Scientist: The target is a DUF1905 domain-containing protein from Bacteroidota, possibly just one domain of it: MVKFKTKILQFQEMGDKSGWSYIKISAKLAEQLKPGNKKSFRVKGKLDDLAISGMALLPMGEGDFIMALKAAIRKSLRKQKGDTLDVQLEVDGKVILPPKDLLDCLADEPKALEHFKSLPKSHQNWYGNWVKTAKMEATRTRRISQIVDAMMKKMSFGDMLRAYGEQVRSLREDR

The starting design is a minibinder: DEDKAKMKKIRRKMYGLLLKKLDESDDDDDEIEDIYANDIDMLNHAKSLDELMLIADQVKEYLEQQ

The predicted pose of the binder on its target:
Amino acid sequence: MVKFKTKILQFQEMGDKSGWSYIKISAKLAEQLKPGNKKSFRVKGKLDDLAISGMALLPMGEGDFIMALKAAIRKSLRKQKGDTLDVQLEVDGKVILPPKDLLDCLADEPKALEHFKSLPKSHQNWYGNWVKTAKMEATRTRRISQIVDAMMKKMSFGDMLRAYGEQVRSLREDR
Amino acid sequence: DEDKAKMKKIRRKMYGLLLKKLDESDDDDDEIEDIYANDIDMLNHAKSLDELMLIADQVKEYLEQQ
Repeated sequence: MVKFKTKILQFQEMGDKSGWSYIKISAKLAEQLKPGNKKSFRVKGKLDDLAISGMALLPMGEGDFIMALKAAIRKSLRKQKGDTLDVQLEVDGKVILPPKDLLDCLADEPKALEHFKSLPKSHQNWYGNWVKTAKMEATRTRRISQIVDAMMKKMSFGDMLRAYGEQVRSLREDR
Repeated sequence: DEDKAKMKKIRRKMYGLLLKKLDESDDDDDEIEDIYANDIDMLNHAKSLDELMLIADQVKEYLEQQ
């Protein structure tokens, strides 16, 4: 468990005047919370007197993390940008399960399921997330098939997207 | 390096989009928070400009469908 004081910040990059509020968890504090971890994780504890649980810490590079303060939390705290918070945090052990239809399709190919289960849980969540974000059933079915194929070929997530992705240049402005 | 500078710019843009969407989501929607956290993890994991742009395109596509 770590205890610290910090200020509520507002992220205004991206040219948008609508800002969202967050607090920063320094690399030093994040190392104390979960040694050696560089990926998002869930925490519980308190912001001032407000009990929180299941709150995501999101990596922002160089070992720093942030916690987004949604509107309901800010209203409960009666605080805004520039105000100071007393923060108490510890790791929250929430478990994320892959979508059942993905697991069912992987099970039809035992070697694909074996490889999938050998991946770190965070990597398993990347594939699960890609399935969950498909709004059209046809897209969801296609992504599941592509994941099964990628597992049979032992491809990384990035390699899979490169081999099967269809939208690859929306942010390439200077090539 | 030119690619690293461009990758940093793309990451900052994508973080802003994702965190804005997170701020707009229902407070009790744990699944959406998990999805956005994983998106940020994937963006941070990318080791090349090409990989980062693939991930960013996938994230933007699904955000536009929300």

All structures and outcomes here are computed, not measured in an assay.

In the first step, is the binder's Q65N variant predicted to bind the target more strongly?

Colleague: No, it appears comparable, so the start remains the best design so far. The start has no reliable placement on the target. With the shorter amide, N65 in the binder's third helix makes a backbone hydrogen bond to target K135, without predicted benefit.

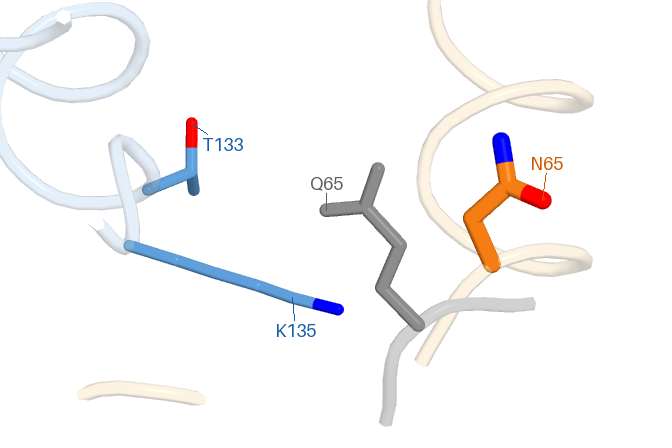
Binder mutation Q65N is shown with target T133 and K135, the old side chain in gray, the new one in orange and target residues in blue. The close-ups each come from a single predicted structure, whose polar contacts are dashed; the description keeps to bonds found in a majority of the models.

Scientist: What's K20R, in the binder's first helix, likely to do to binding?

Colleague: Likely nothing. Arginine keeps the positive charge and hydrogen-bonds to target S18, but that isn't enough to displace the start.

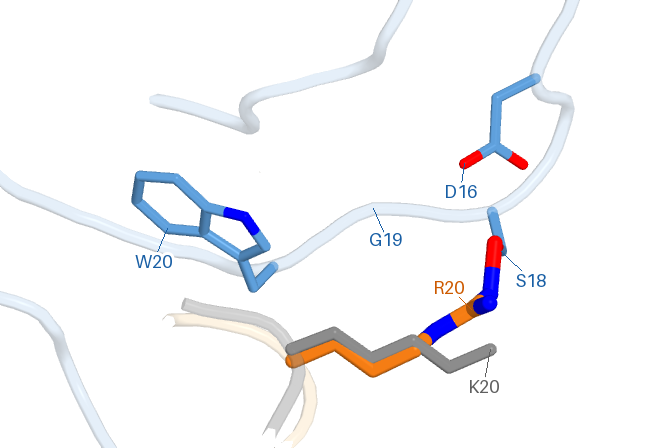
Binder mutation K20R is shown with target D16, S18, G19 and W20.

Scientist: Would G16W, in the same helix, hurt the binder's grip?

Colleague: No, predicted binding holds steady, and glycine stays. Tryptophan puts a large ring where there was no side chain and lies against target F11, E13, M14 and D16. Covering that patch evidently isn't sufficient.

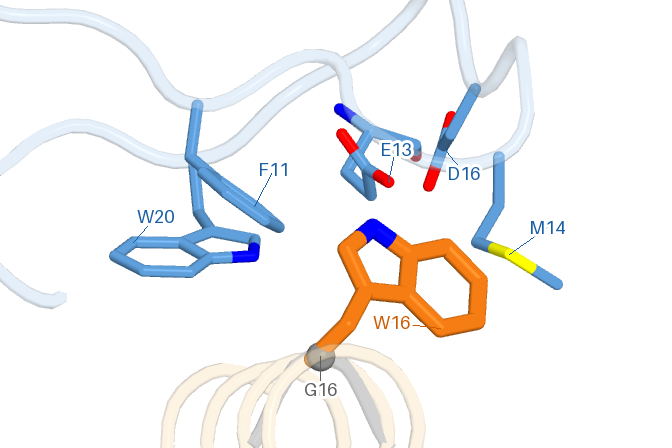
Binder mutation G16W is shown with target F11, E13, M14, D16 and W20.

Scientist: With L49M in its third helix, would the binder hold on more firmly?

Colleague: No, about as firmly as before in the prediction, so it isn't kept. One hydrophobic side chain replaces another, and the binder's placement remains uncertain.

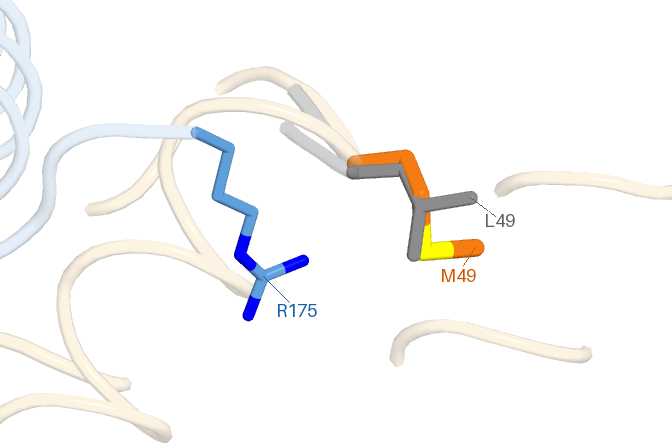
Binder mutation L49M is shown with target R175.

Scientist: Does the Y15R variant still hold onto the target as well as the start?

Colleague: Yes, just as well by prediction, and we keep tyrosine. This trades an aromatic ring in the first helix for a positive charge, but neither version docks convincingly, so there are no contacts to compare.

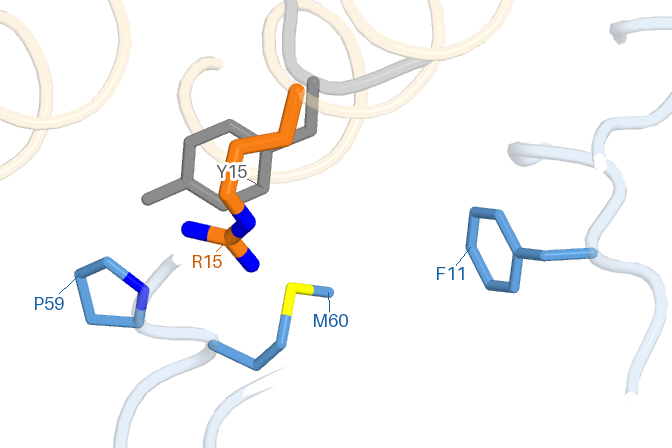
Binder mutation Y15R is shown with target F11, P59 and M60.

Scientist: Does L19H, one turn along, sacrifice binding strength?

Colleague: No, computed strength is preserved, and leucine stays. Histidine is more polar, but with the binder still unsettled, the tie says little about what this position prefers.

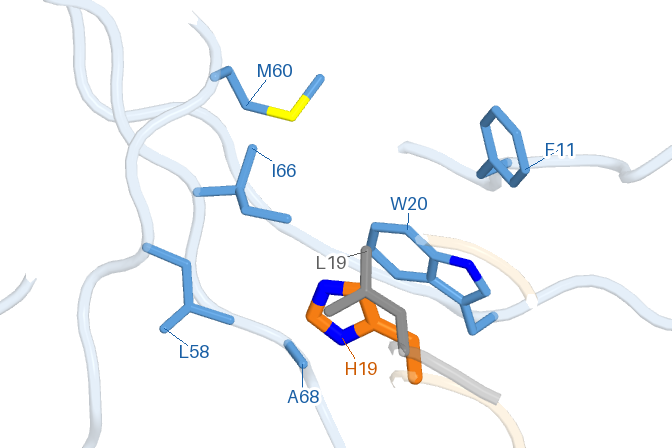
Binder mutation L19H is shown with target F11, W20, L58, M60, I66 and A68.

Scientist: Is M53E, in the third helix, predicted to bind more strongly?

Colleague: No, it appears comparable and is set aside. Glutamate brings a negative charge in place of a greasy side chain, but finds no lasting partner on the target.

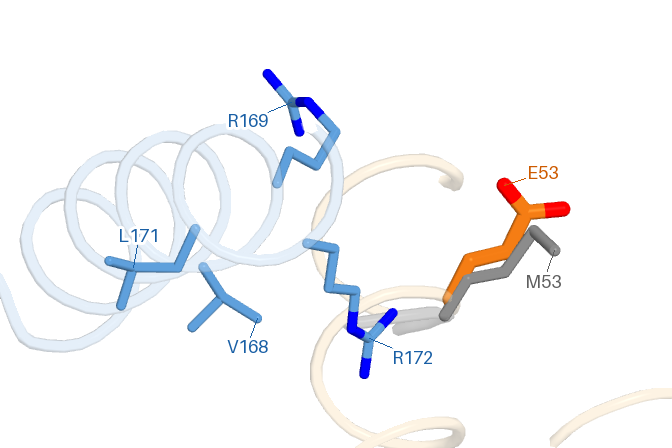
Binder mutation M53E is shown with target V168, R169, L171 and R172.

Scientist: What's D50E, in that same helix, likely to do to binding?

Colleague: Likely nothing. The acid reaches one carbon farther, yet the binder still has no dependable position. The start remains the best design so far.

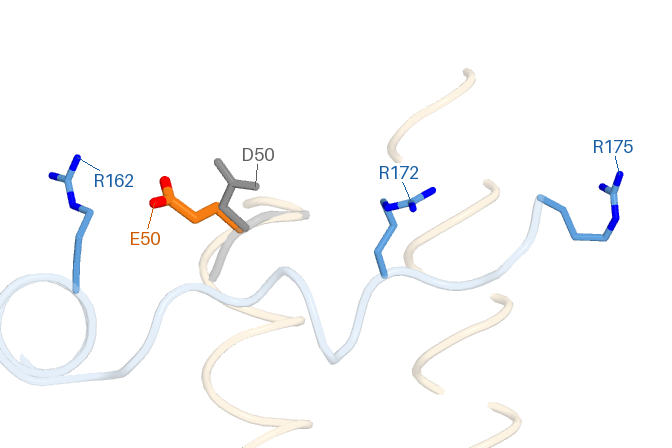
Binder mutation D50E is shown with target R162, R172 and R175.

Scientist: Would G16N hurt the binder's grip?

Colleague: No, it is predicted to improve it greatly, giving a new best design so far. Where the glycine version had no settled placement, binder N16 rests against target F11 and E13 and hydrogen-bonds to E13 and W20. Tryptophan here also touched F11 and E13 but lacked those bonds. I infer that a compact amide, able to both donate and accept hydrogen bonds, anchors the first helix in a way bulk doesn't.

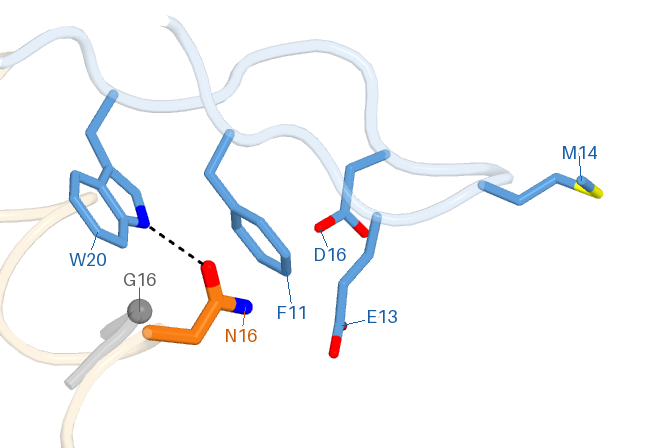
Binder mutation G16N is shown with target F11, E13, M14, D16 and W20.

Scientist: Adding E33Q in the second helix, would the binder hold on more firmly?

Colleague: Yes, more firmly in the prediction, so it joins G16N. Both glutamate and glutamine sit against target A56 and hydrogen-bond to its backbone, so the contacts don't explain the gain. Perhaps a neutral amide is easier to tuck against that strand than a charge that must shed water.

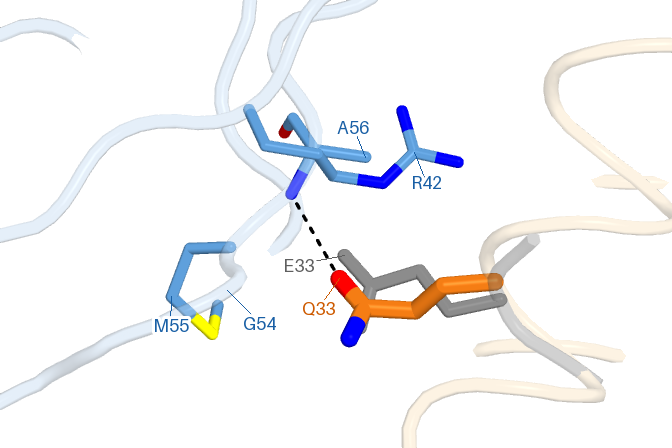
Binder mutation E33Q is shown with target R42, G54, M55 and A56.

Scientist: With D30N added, in the loop before that helix, does the binder still hold on as well?

Colleague: Yes, and it's predicted to hold even better, so we carry it forward. Binder D30 only grazes target K94, whereas N30 hydrogen-bonds to target K70 and the backbone of S53 and G54. Binder D27 also gains a salt bridge to K70. Asparagine can donate hydrogen bonds, which charged aspartate cannot, and that plausibly helps seat the loop.

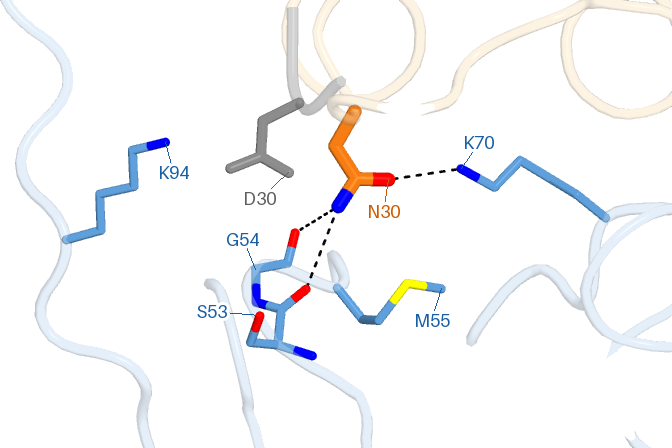
Binder mutation D30N is shown with target S53, G54, M55, K70 and K94.

Scientist: Does D39N, in the second helix, sacrifice binding strength?

Colleague: Yes, predicted strength drops, and aspartate stays. Locally, a faint touch on target N129 becomes a hydrogen bond. Binder L54 also gains packing on target L161, and binder E61 a salt bridge to target R143. But binder Y15 loses its packing on target W20 and P59, and binder L22 loses target K70. Those first-helix losses may outweigh the gains, so turning an acid into an amide is no general recipe.

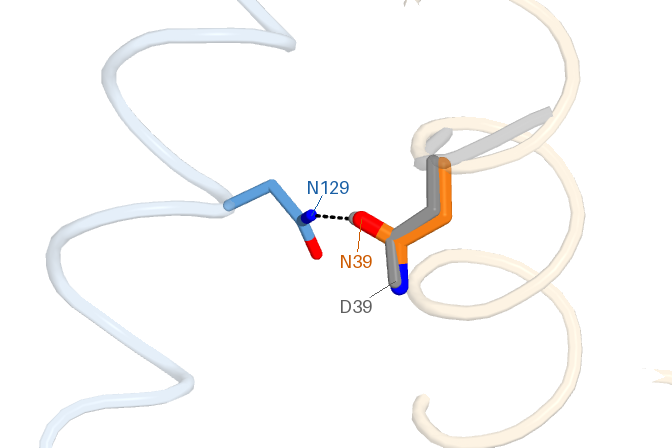
Binder mutation D39N is shown with target N129.

Scientist: Is a variant combining E24M, D27E and Q58M predicted to bind more strongly?

Colleague: No, it appears to bind far more weakly, and none of them is kept. Binder position 24, in the first helix, only brushes target S18 either way. In the loop, D27 has a salt bridge and a backbone hydrogen bond to target K70, while the longer E27 lies against target A72 instead. In the third helix, M58 extends glutamine's packing on target W130 to F157 and L161.

Binder S25 and D26 pick up hydrogen bonds to K70, and binder N44 gains one to the backbone of target P59. But binder Y15 loses its own bond to that backbone, along with its packing on P59 and W20. Disrupting D27 and Y15 may be the cost, though no single mutation can be blamed.

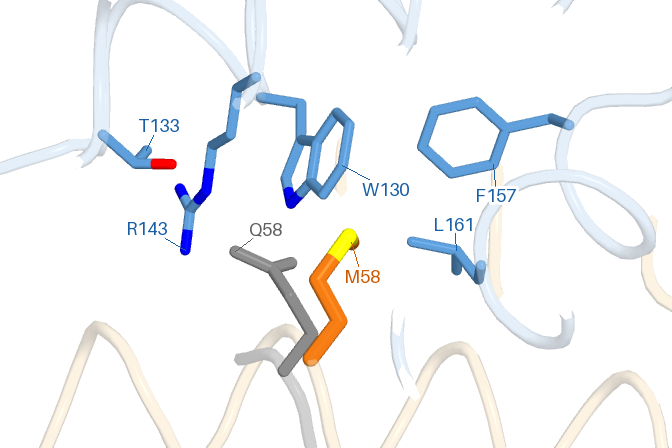
Binder mutation Q58M is shown with target W130, T133, R143, F157 and L161.

Scientist: What's Q65N likely to do to binding on the best design so far?

Colleague: Likely nothing, so it isn't adopted in this step. Both residues make a backbone hydrogen bond to target K135, which needs no particular side chain. Asparagine adds some packing on K135 with no evident benefit.

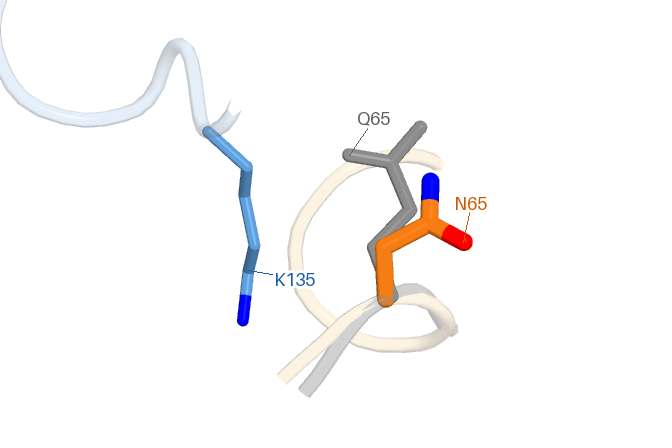
Binder mutation Q65N is shown with target K135.

Scientist: Would E2P, L43M and Q65N together hurt the binder's grip?

Colleague: No, they are predicted to improve it, and all three are kept. Binder position 2, in the first helix, and position 43, in the second, have no persistent target contact before or after. Binder N65 keeps the backbone bond to target K135.

The second helix changes partners, though. Binder N38 gains hydrogen bonds to target N125 and the backbone of S122, and binder M42 settles against S122. Meanwhile, binder I35 loses a backbone hydrogen bond to target N129, N38 stops packing on N129, and binder I40 leaves target L58. The benefit may come indirectly from that shift. Q65N alone changed little, but we can't divide the credit within the combination.

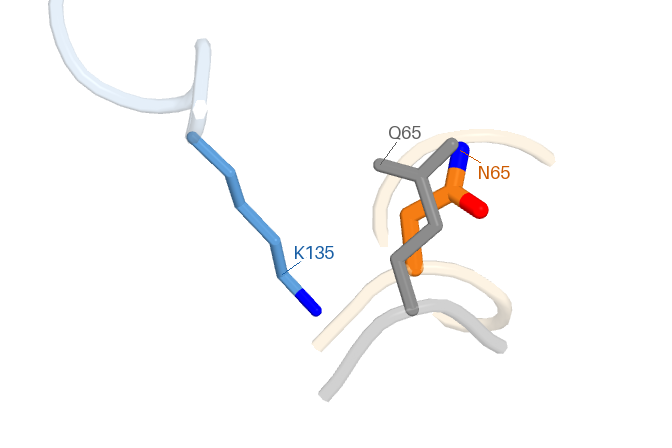
Binder mutation Q65N is shown with target K135.

Scientist: Which design is best overall?

Colleague: That one, carrying E2P, G16N, D30N, E33Q, L43M and Q65N. It has a confidently modelled interface and is predicted to bind far better than the start: DPDKAKMKKIRRKMYNLLLKKLDESDDDDNEIQDIYANDIDMMNHAKSLDELMLIADQVKEYLENQ

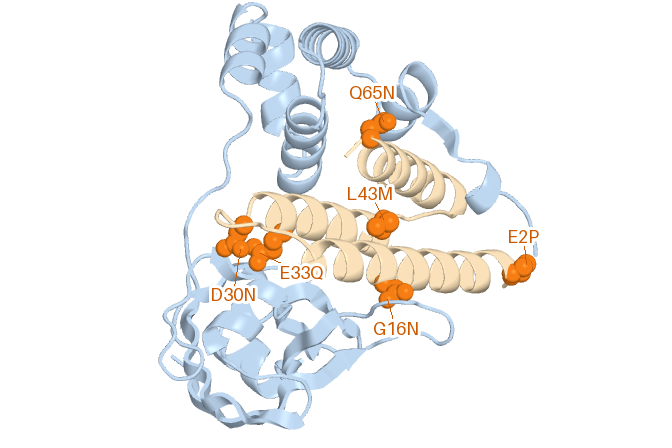
The final complex is shown with the target in pale blue, the binder in pale orange and side chains that differ from the start as orange spheres.

Scientist: So what does this target want from a binder?

Colleague: The predictions favor neutral amides at three binder positions: N16 bonding to target E13 and W20, N30 to target S53, G54 and K70, and Q33 to the backbone of target G54 and A56. Around them, binder Y15 and L19 supply aromatic and aliphatic packing on target W20. Binder M42 covers target W126 and F157, while binder L54 and I55 meet target L161 and F157, respectively.

Complementary charges complete the model. Binder D23, D27, D34 and D57 pair with target R74, K70, R42 and R172, respectively, and binder K20 pairs with target D16. These packing and charge roles are mostly read from the final model rather than isolated by mutation.

The predictions argue against asparagine at binder position 39 and the combination of E24M, D27E and Q58M, and show no reward for mere bulk at position 16. Both weakened variants gain contacts elsewhere while pulling binder Y15 off target W20 and P59, so avoid trading that anchor for new contacts.